# Design review: a minibinder against a Meiothermus VOC family protein

An arginine stood out midway along the target strand at this site, offering a binder both a positive charge and a long side chain to lie against. The target was a VOC family protein from an unclassified Meiothermus, possibly a single domain of it.

Target sequence: MDRMQHIALRTNRFEASIAFYAEVLGLSDIRVNLETGHLWVNLAEGFVLRFDHVDEAPDPSALVYLGLELENFAAVDERFSRVSLHTSIERDLREEYRHKQGPYGFIVRDPNGYRIKVFKYNVPESSKLAT

Starting minibinder, 69 residues: MKKRLVIVKKDDKLVEVAYSGFSDFIIFAEDGKLYVKKGKKIVFEMDLDEDVDELKEFAEEKGIEVIEL

All structures and binding effects described here were computed, and none was measured.

In the starting model, the binder's second strand and the following glycine, V15 to G21, paired backbone to backbone with the target stretch from S28 to E35. That arginine, target R31, formed a salt bridge with binder E16. The binder's next loop and third strand met the target helix running through E15 to E23. Each candidate was made from the incumbent, the best design up to that point, and compared with it.

## Candidate 1: Y19F

Against the starting design, Y19F was predicted to bind far worse. Binder Y19, on the second strand, had rested against target I30 and shared a backbone hydrogen bond with it. Phenylalanine removed only the hydroxyl, yet the candidate could not be placed reliably on the target. A polar group on the ring may have mattered, although the hydroxyl had shown no hydrogen bond to the target.

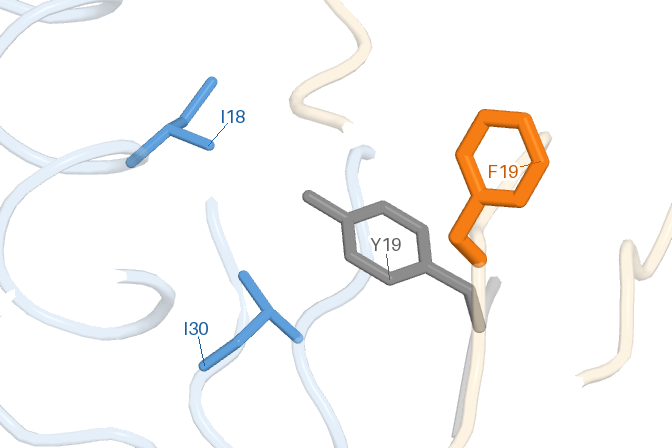
Y19F beside target I18 and I30, with the old side chain gray, the new one orange and target residues blue. Only one of the repeated predictions is pictured each time, with dashes for its possible hydrogen bonds; a bond that most other predictions lack is treated as absent in the text.

## Candidate 2: I26L

The I26L variant's predicted affinity decreased. Binder I26, on the third strand, had nestled against I18 and A19 of the target helix, whereas leucine gave no dependable binding mode. The two side chains are equal in size, so isoleucine's branch near the backbone, which suits strands, may have been the useful feature.

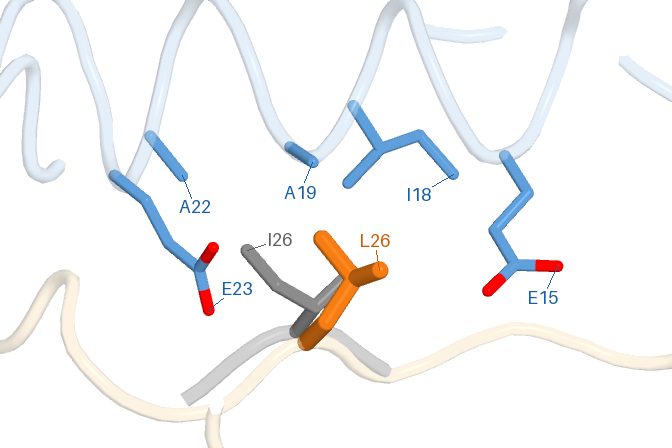
I26L with target E15, I18, A19, A22 and E23.

## Candidate 3: A18E

Modelled binding deteriorated sharply after A18E. The binder's second-strand alanine had touched target R31, and the glutamate version found no convincing fit. An acid near arginine can look attractive, but binder E16 already paired with R31, and a second acid may have crowded or repelled it.

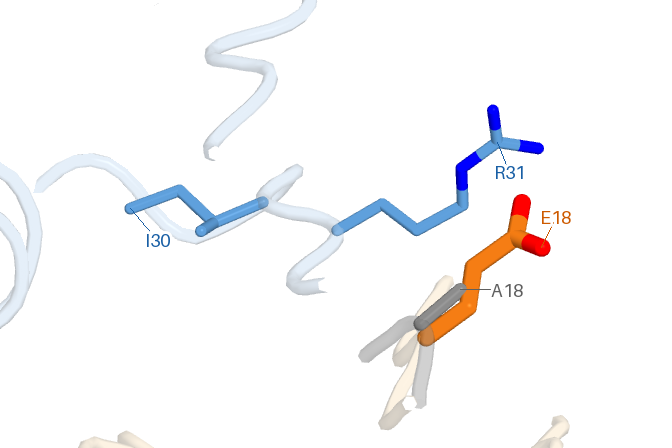
A18E with target I30 and R31.

## Candidate 4: F22Y and L34I

Under F22Y and L34I, the computed interface became far weaker. Binder F22, in the loop, had only grazed target S28, and binder L34, on the fourth strand, had just reached the target's own L34. The candidate's position was uncertain, and these faint contacts did not reveal which replacement was responsible.

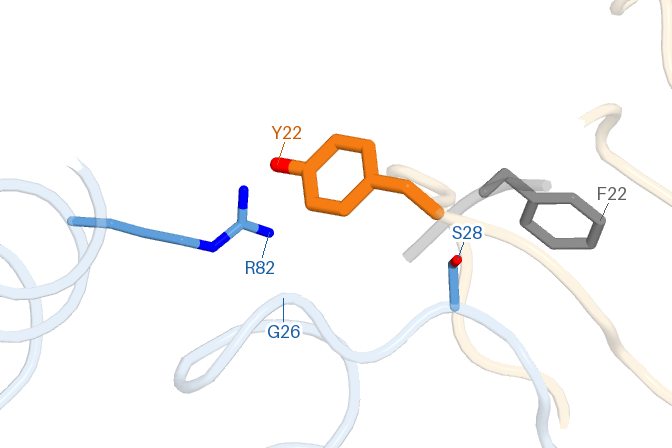
F22Y, overlaid on the earlier design's pose, with target G26, S28 and R82.

## Candidate 5: V8T

Here V8T raised predicted binding, and the candidate became the incumbent. This first-strand binder position made no lasting contact with the target before or after, so contacts did not explain the gain. Threonine kept valine's branched shape while adding polarity, which may have suited the binder's own sheet.

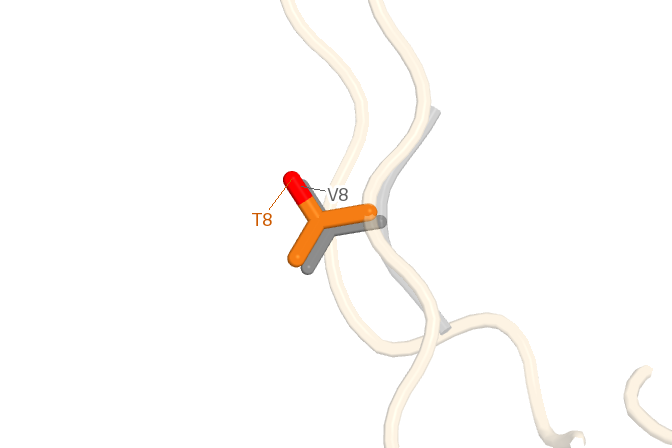
V8T, with no target residue near enough to draw.

## Candidate 6: I26M

Relative to the incumbent, I26M came out far worse in predicted binding. Isoleucine's packing against target I18 and A19 gave way to an unresolved placement. Methionine, like leucine, lacks a branch next to the backbone, which supported the inference that greasiness alone was insufficient here.

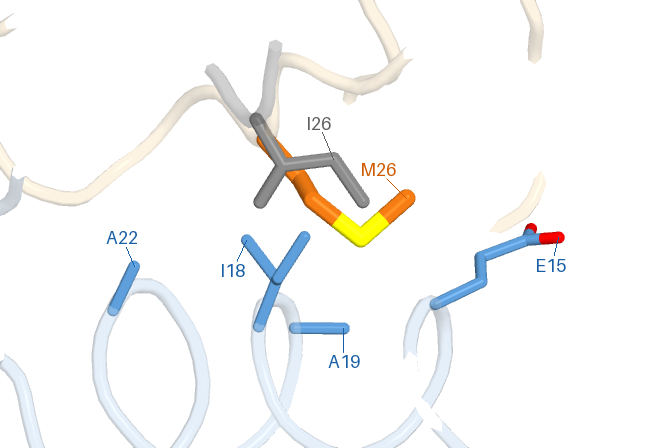
I26M with target E15, I18, A19 and A22.

## Candidate 7: Y19F

The Y19F variant, now also carrying V8T, showed a steep fall in computed affinity. Tyrosine had lain against target I30, while phenylalanine again yielded no trustworthy complex. The change on the binder's first strand had evidently not made the hydroxyl dispensable.

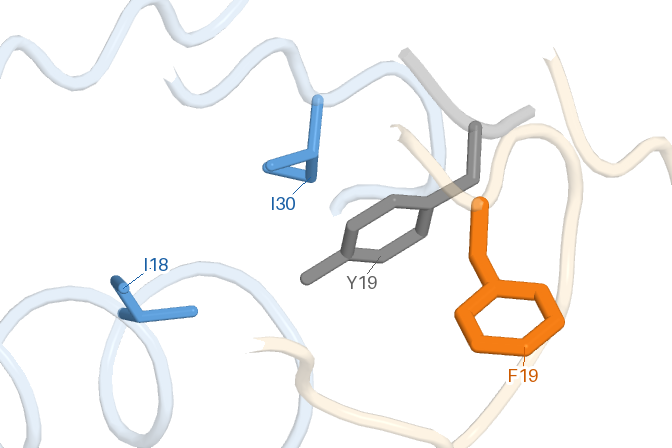
Y19F, superimposed on the earlier design's pose, with target I18 and I30.

## Candidate 8: S20P

Predicted binding deteriorated greatly after S20P. Binder S20 had leaned on target D29 at the end of the second strand, and with proline no clear docking emerged. Proline lacks an amide hydrogen and restricts the backbone, so it probably disturbed the neighbouring hydrogen bonds to target I30 and S28.

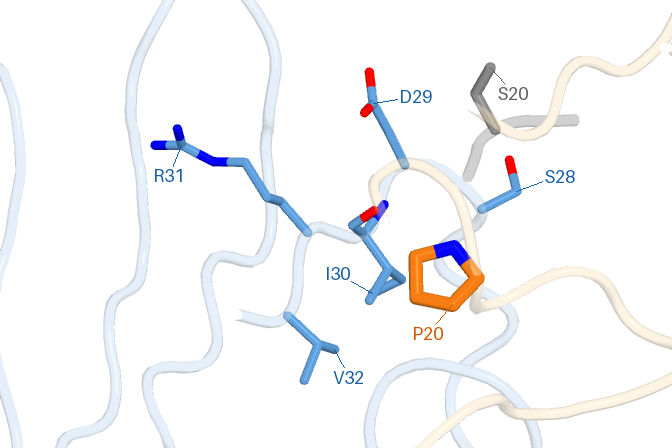
S20P, laid onto the earlier design's pose, with target S28 through V32.

## Candidate 9: L14Y

Under L14Y, the interface was expected to become much weaker. Binder L14, early in the second strand, had merely brushed target L34, and the tyrosine candidate had no settled position. The ring may have been too bulky, though so slight a contact explained little.

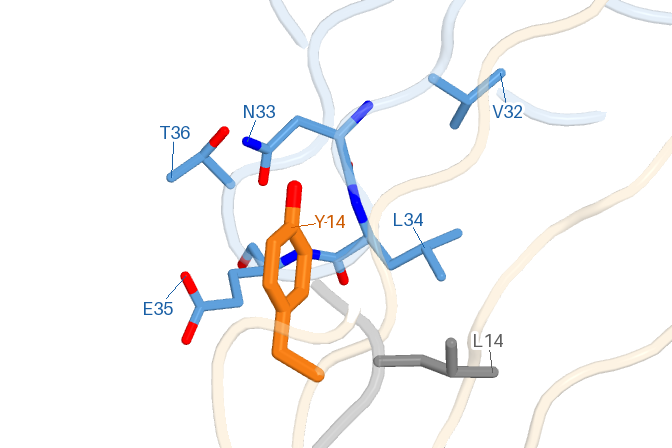
L14Y, overlaid on the earlier design's pose, with target V32 through T36.

## Candidate 10: Y19R

Here Y19R lowered modelled binding severely. The binder lost the ring that had covered target I30, and no reliable arrangement resulted. A flexible, charged side chain was probably a poor partner for that nonpolar surface.

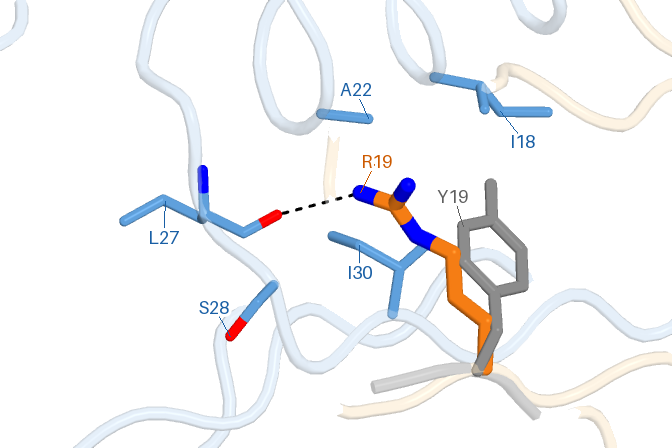
Y19R with target I18, A22, L27, S28 and I30.

## Candidate 11: S23T

Against the incumbent, S23T was predicted to bind far better, and it was carried forward. Like serine, threonine in this binder loop sat against target A22, G26 and S28 and hydrogen-bonded to target R82. The earlier hydrogen bonds to the backbone of target A22 and E23 disappeared, so the contacts alone did not account for the gain. The added methyl may have filled the niche more snugly or steadied the loop.

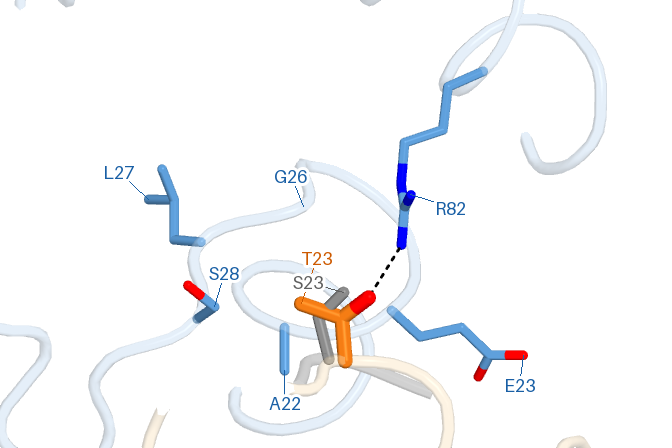
S23T with target A22, E23, G26, L27, S28 and R82.

## Candidate 12: L14F

The L14F variant's predicted affinity dropped steeply. Leucine's glancing contact with target L34 gave way to a complex that could not be modelled with confidence. Tyrosine had behaved similarly, which pointed to the ring as the likely difficulty at binder position 14.

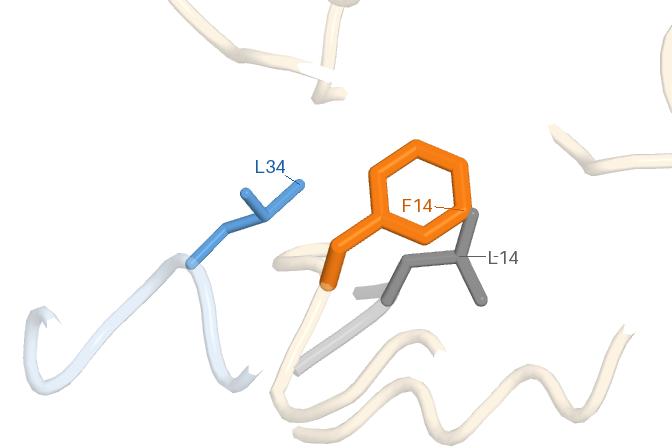
L14F with target L34.

## Candidate 13: E16N and F28V

Computed binding deteriorated heavily after E16N and F28V. Binder E16 had lain against target R31 and N33, forming the salt bridge with R31, while third-strand F28 had covered target E15. The candidate had no dependable placement. Losing the charge, the ring or both could have been responsible.

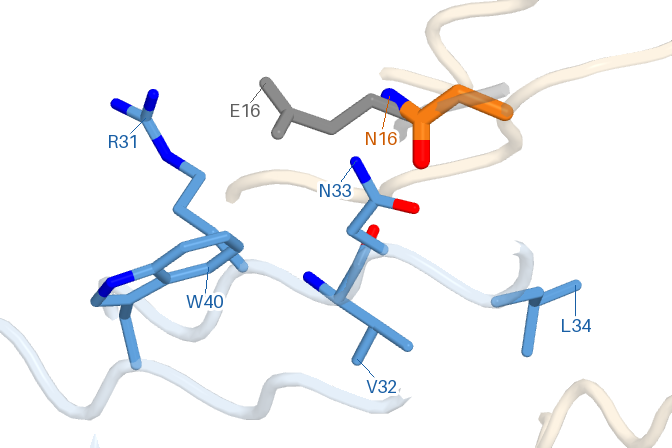
E16N with target R31, V32, N33, L34 and W40.

## Candidate 14: Y19W and S20T

Under Y19W and S20T, the predicted interface became stronger, and both replacements joined the incumbent. Binder W19 kept the packing and backbone hydrogen bond with target I30 and also reached target I18 and V32. Binder T20 rested on target D29 as serine had.

Tryptophan's broad ring plausibly bridged the target's helix and strand. Like tyrosine, it combines an aromatic face with a polar group, which neither phenylalanine nor arginine does. Threonine's preference for strands could also have helped, so neither replacement earned the credit alone.

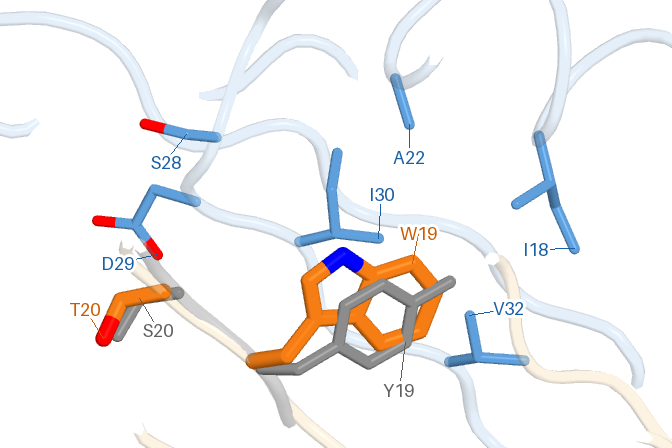
Y19W and S20T with target I18, A22, S28, D29, I30 and V32.

## Candidate 15: V17L

Here V17L greatly lowered expected binding. Binder V17, midway along the second strand, had shared a backbone hydrogen bond with target V32 and touched target L34. The leucine candidate's position was unclear. A longer side chain with less preference for strands may have upset the pairing.

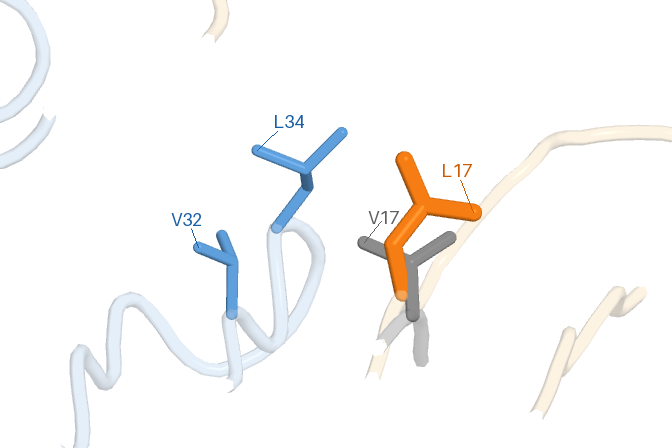
V17L with target V32 and L34.

## Candidate 16: V6T, Y35I and E57K

Compared with the incumbent, V6T, Y35I and E57K together gave better predicted binding, and all were kept. They lay on the binder's first strand, fourth strand and helix respectively, with no persistent target contact before or after. Elsewhere, binder L34 settled against target L34, and binder E16 lost a hydrogen bond to target N33. The benefit was presumably indirect and could not be assigned to one replacement.

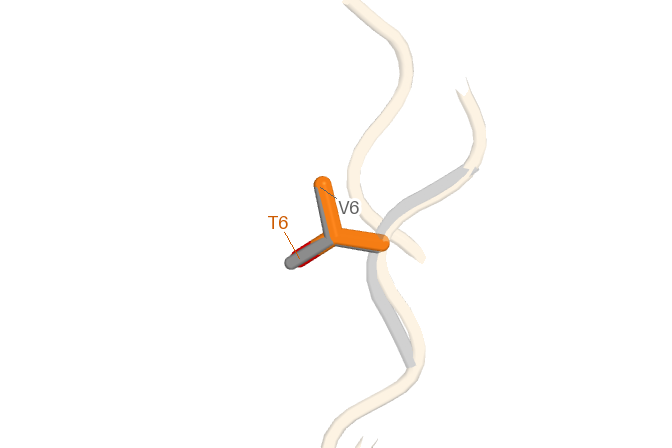
V6T, with no target residue within drawing range.

## Candidate 17: F22L

The F22L variant's modelled affinity decreased sharply. In the binder loop, phenylalanine had skimmed target S28, and leucine made similarly faint contact with target L27 and S28. Neighbouring binder T23, however, no longer pressed against target A22. The ring may have supported the loop shape that positioned T23.

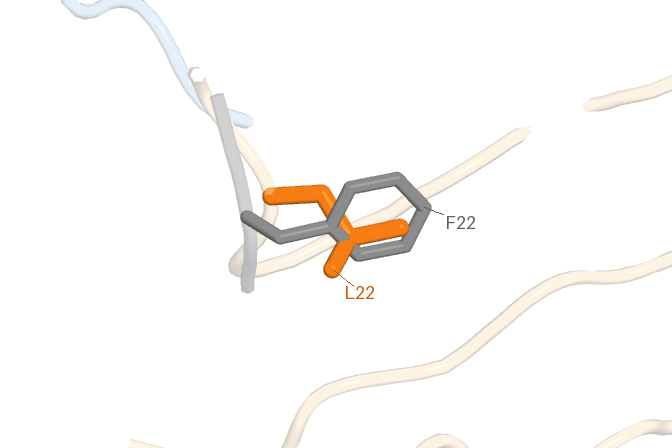
F22L, with no target residue close enough to show.

## Candidate 18: V15S, I27R and A29P

Predicted binding deteriorated severely after V15S, I27R and A29P. Binder S15 kept the second strand's backbone hydrogen bond with target L34 but lost valine's packing against target E35. On the binder's third strand, I27 had scarcely reached target I18 and V32, whereas R27 formed salt bridges with target E15 and E23 and touched A19. Binder P29 gave up alanine's contact with target L34 and only grazed target E15.

Binder K10 gained packing and a salt bridge with target E35, and binder F25 met target A22. Meanwhile, binder V17 parted from target L34, and binder T23 lost both target A22 and its hydrogen bond to R82. The new salt bridges apparently did not offset these losses. Proline may have distorted the sheet, but its effect was not isolated.

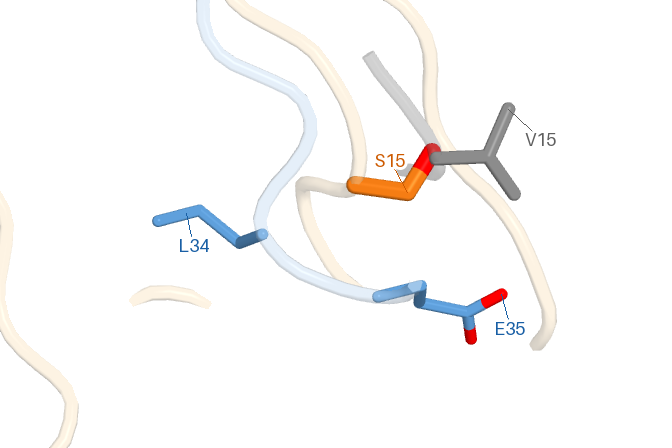
V15S with target L34 and E35.

## The resulting design and the target's preferences

Candidate 16 was the best design overall, with a confidently modelled interface and far better predicted binding than the start. It carried V6T, V8T, Y19W, S20T, S23T, Y35I and E57K.

Final sequence: MKKRLTITKKDDKLVEVAWTGFTDFIIFAEDGKLIVKKGKKIVFEMDLDEDVDELKKFAEEKGIEVIEL

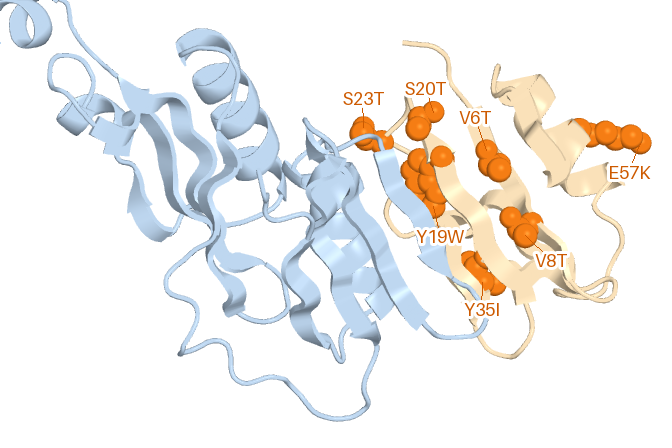
The whole final complex, with the target pale blue, the binder pale orange and side chains that differ from the start as orange spheres.

The predictions favored a binder strand whose backbone paired through V15, V17, W19 and G21 with target L34, V32, I30 and S28. Along it, they favored compact valine at 17, small A18 beside acidic E16 at target R31, and a large aromatic with a polar group at 19. Tryptophan there was tested only together with T20.

Beyond that strand, the clearest preference was for threonine at binder position 23, against target A22 and R82, with F22 retained beside it. Binder I26 suited target I18 and A19 better than leucine or methionine did. Binder F28 and K37 supplied a ring and a positive charge at target E15, while nonpolar binder A29 and L34 covered target L34.

The predictions disfavored rings at binder position 14, leucine at 17 or 22, glutamate at 18, phenylalanine or arginine at 19, and proline in the paired strand. Overall, they favored preserving the backbone pairing and close packing over adding salt bridges at their expense.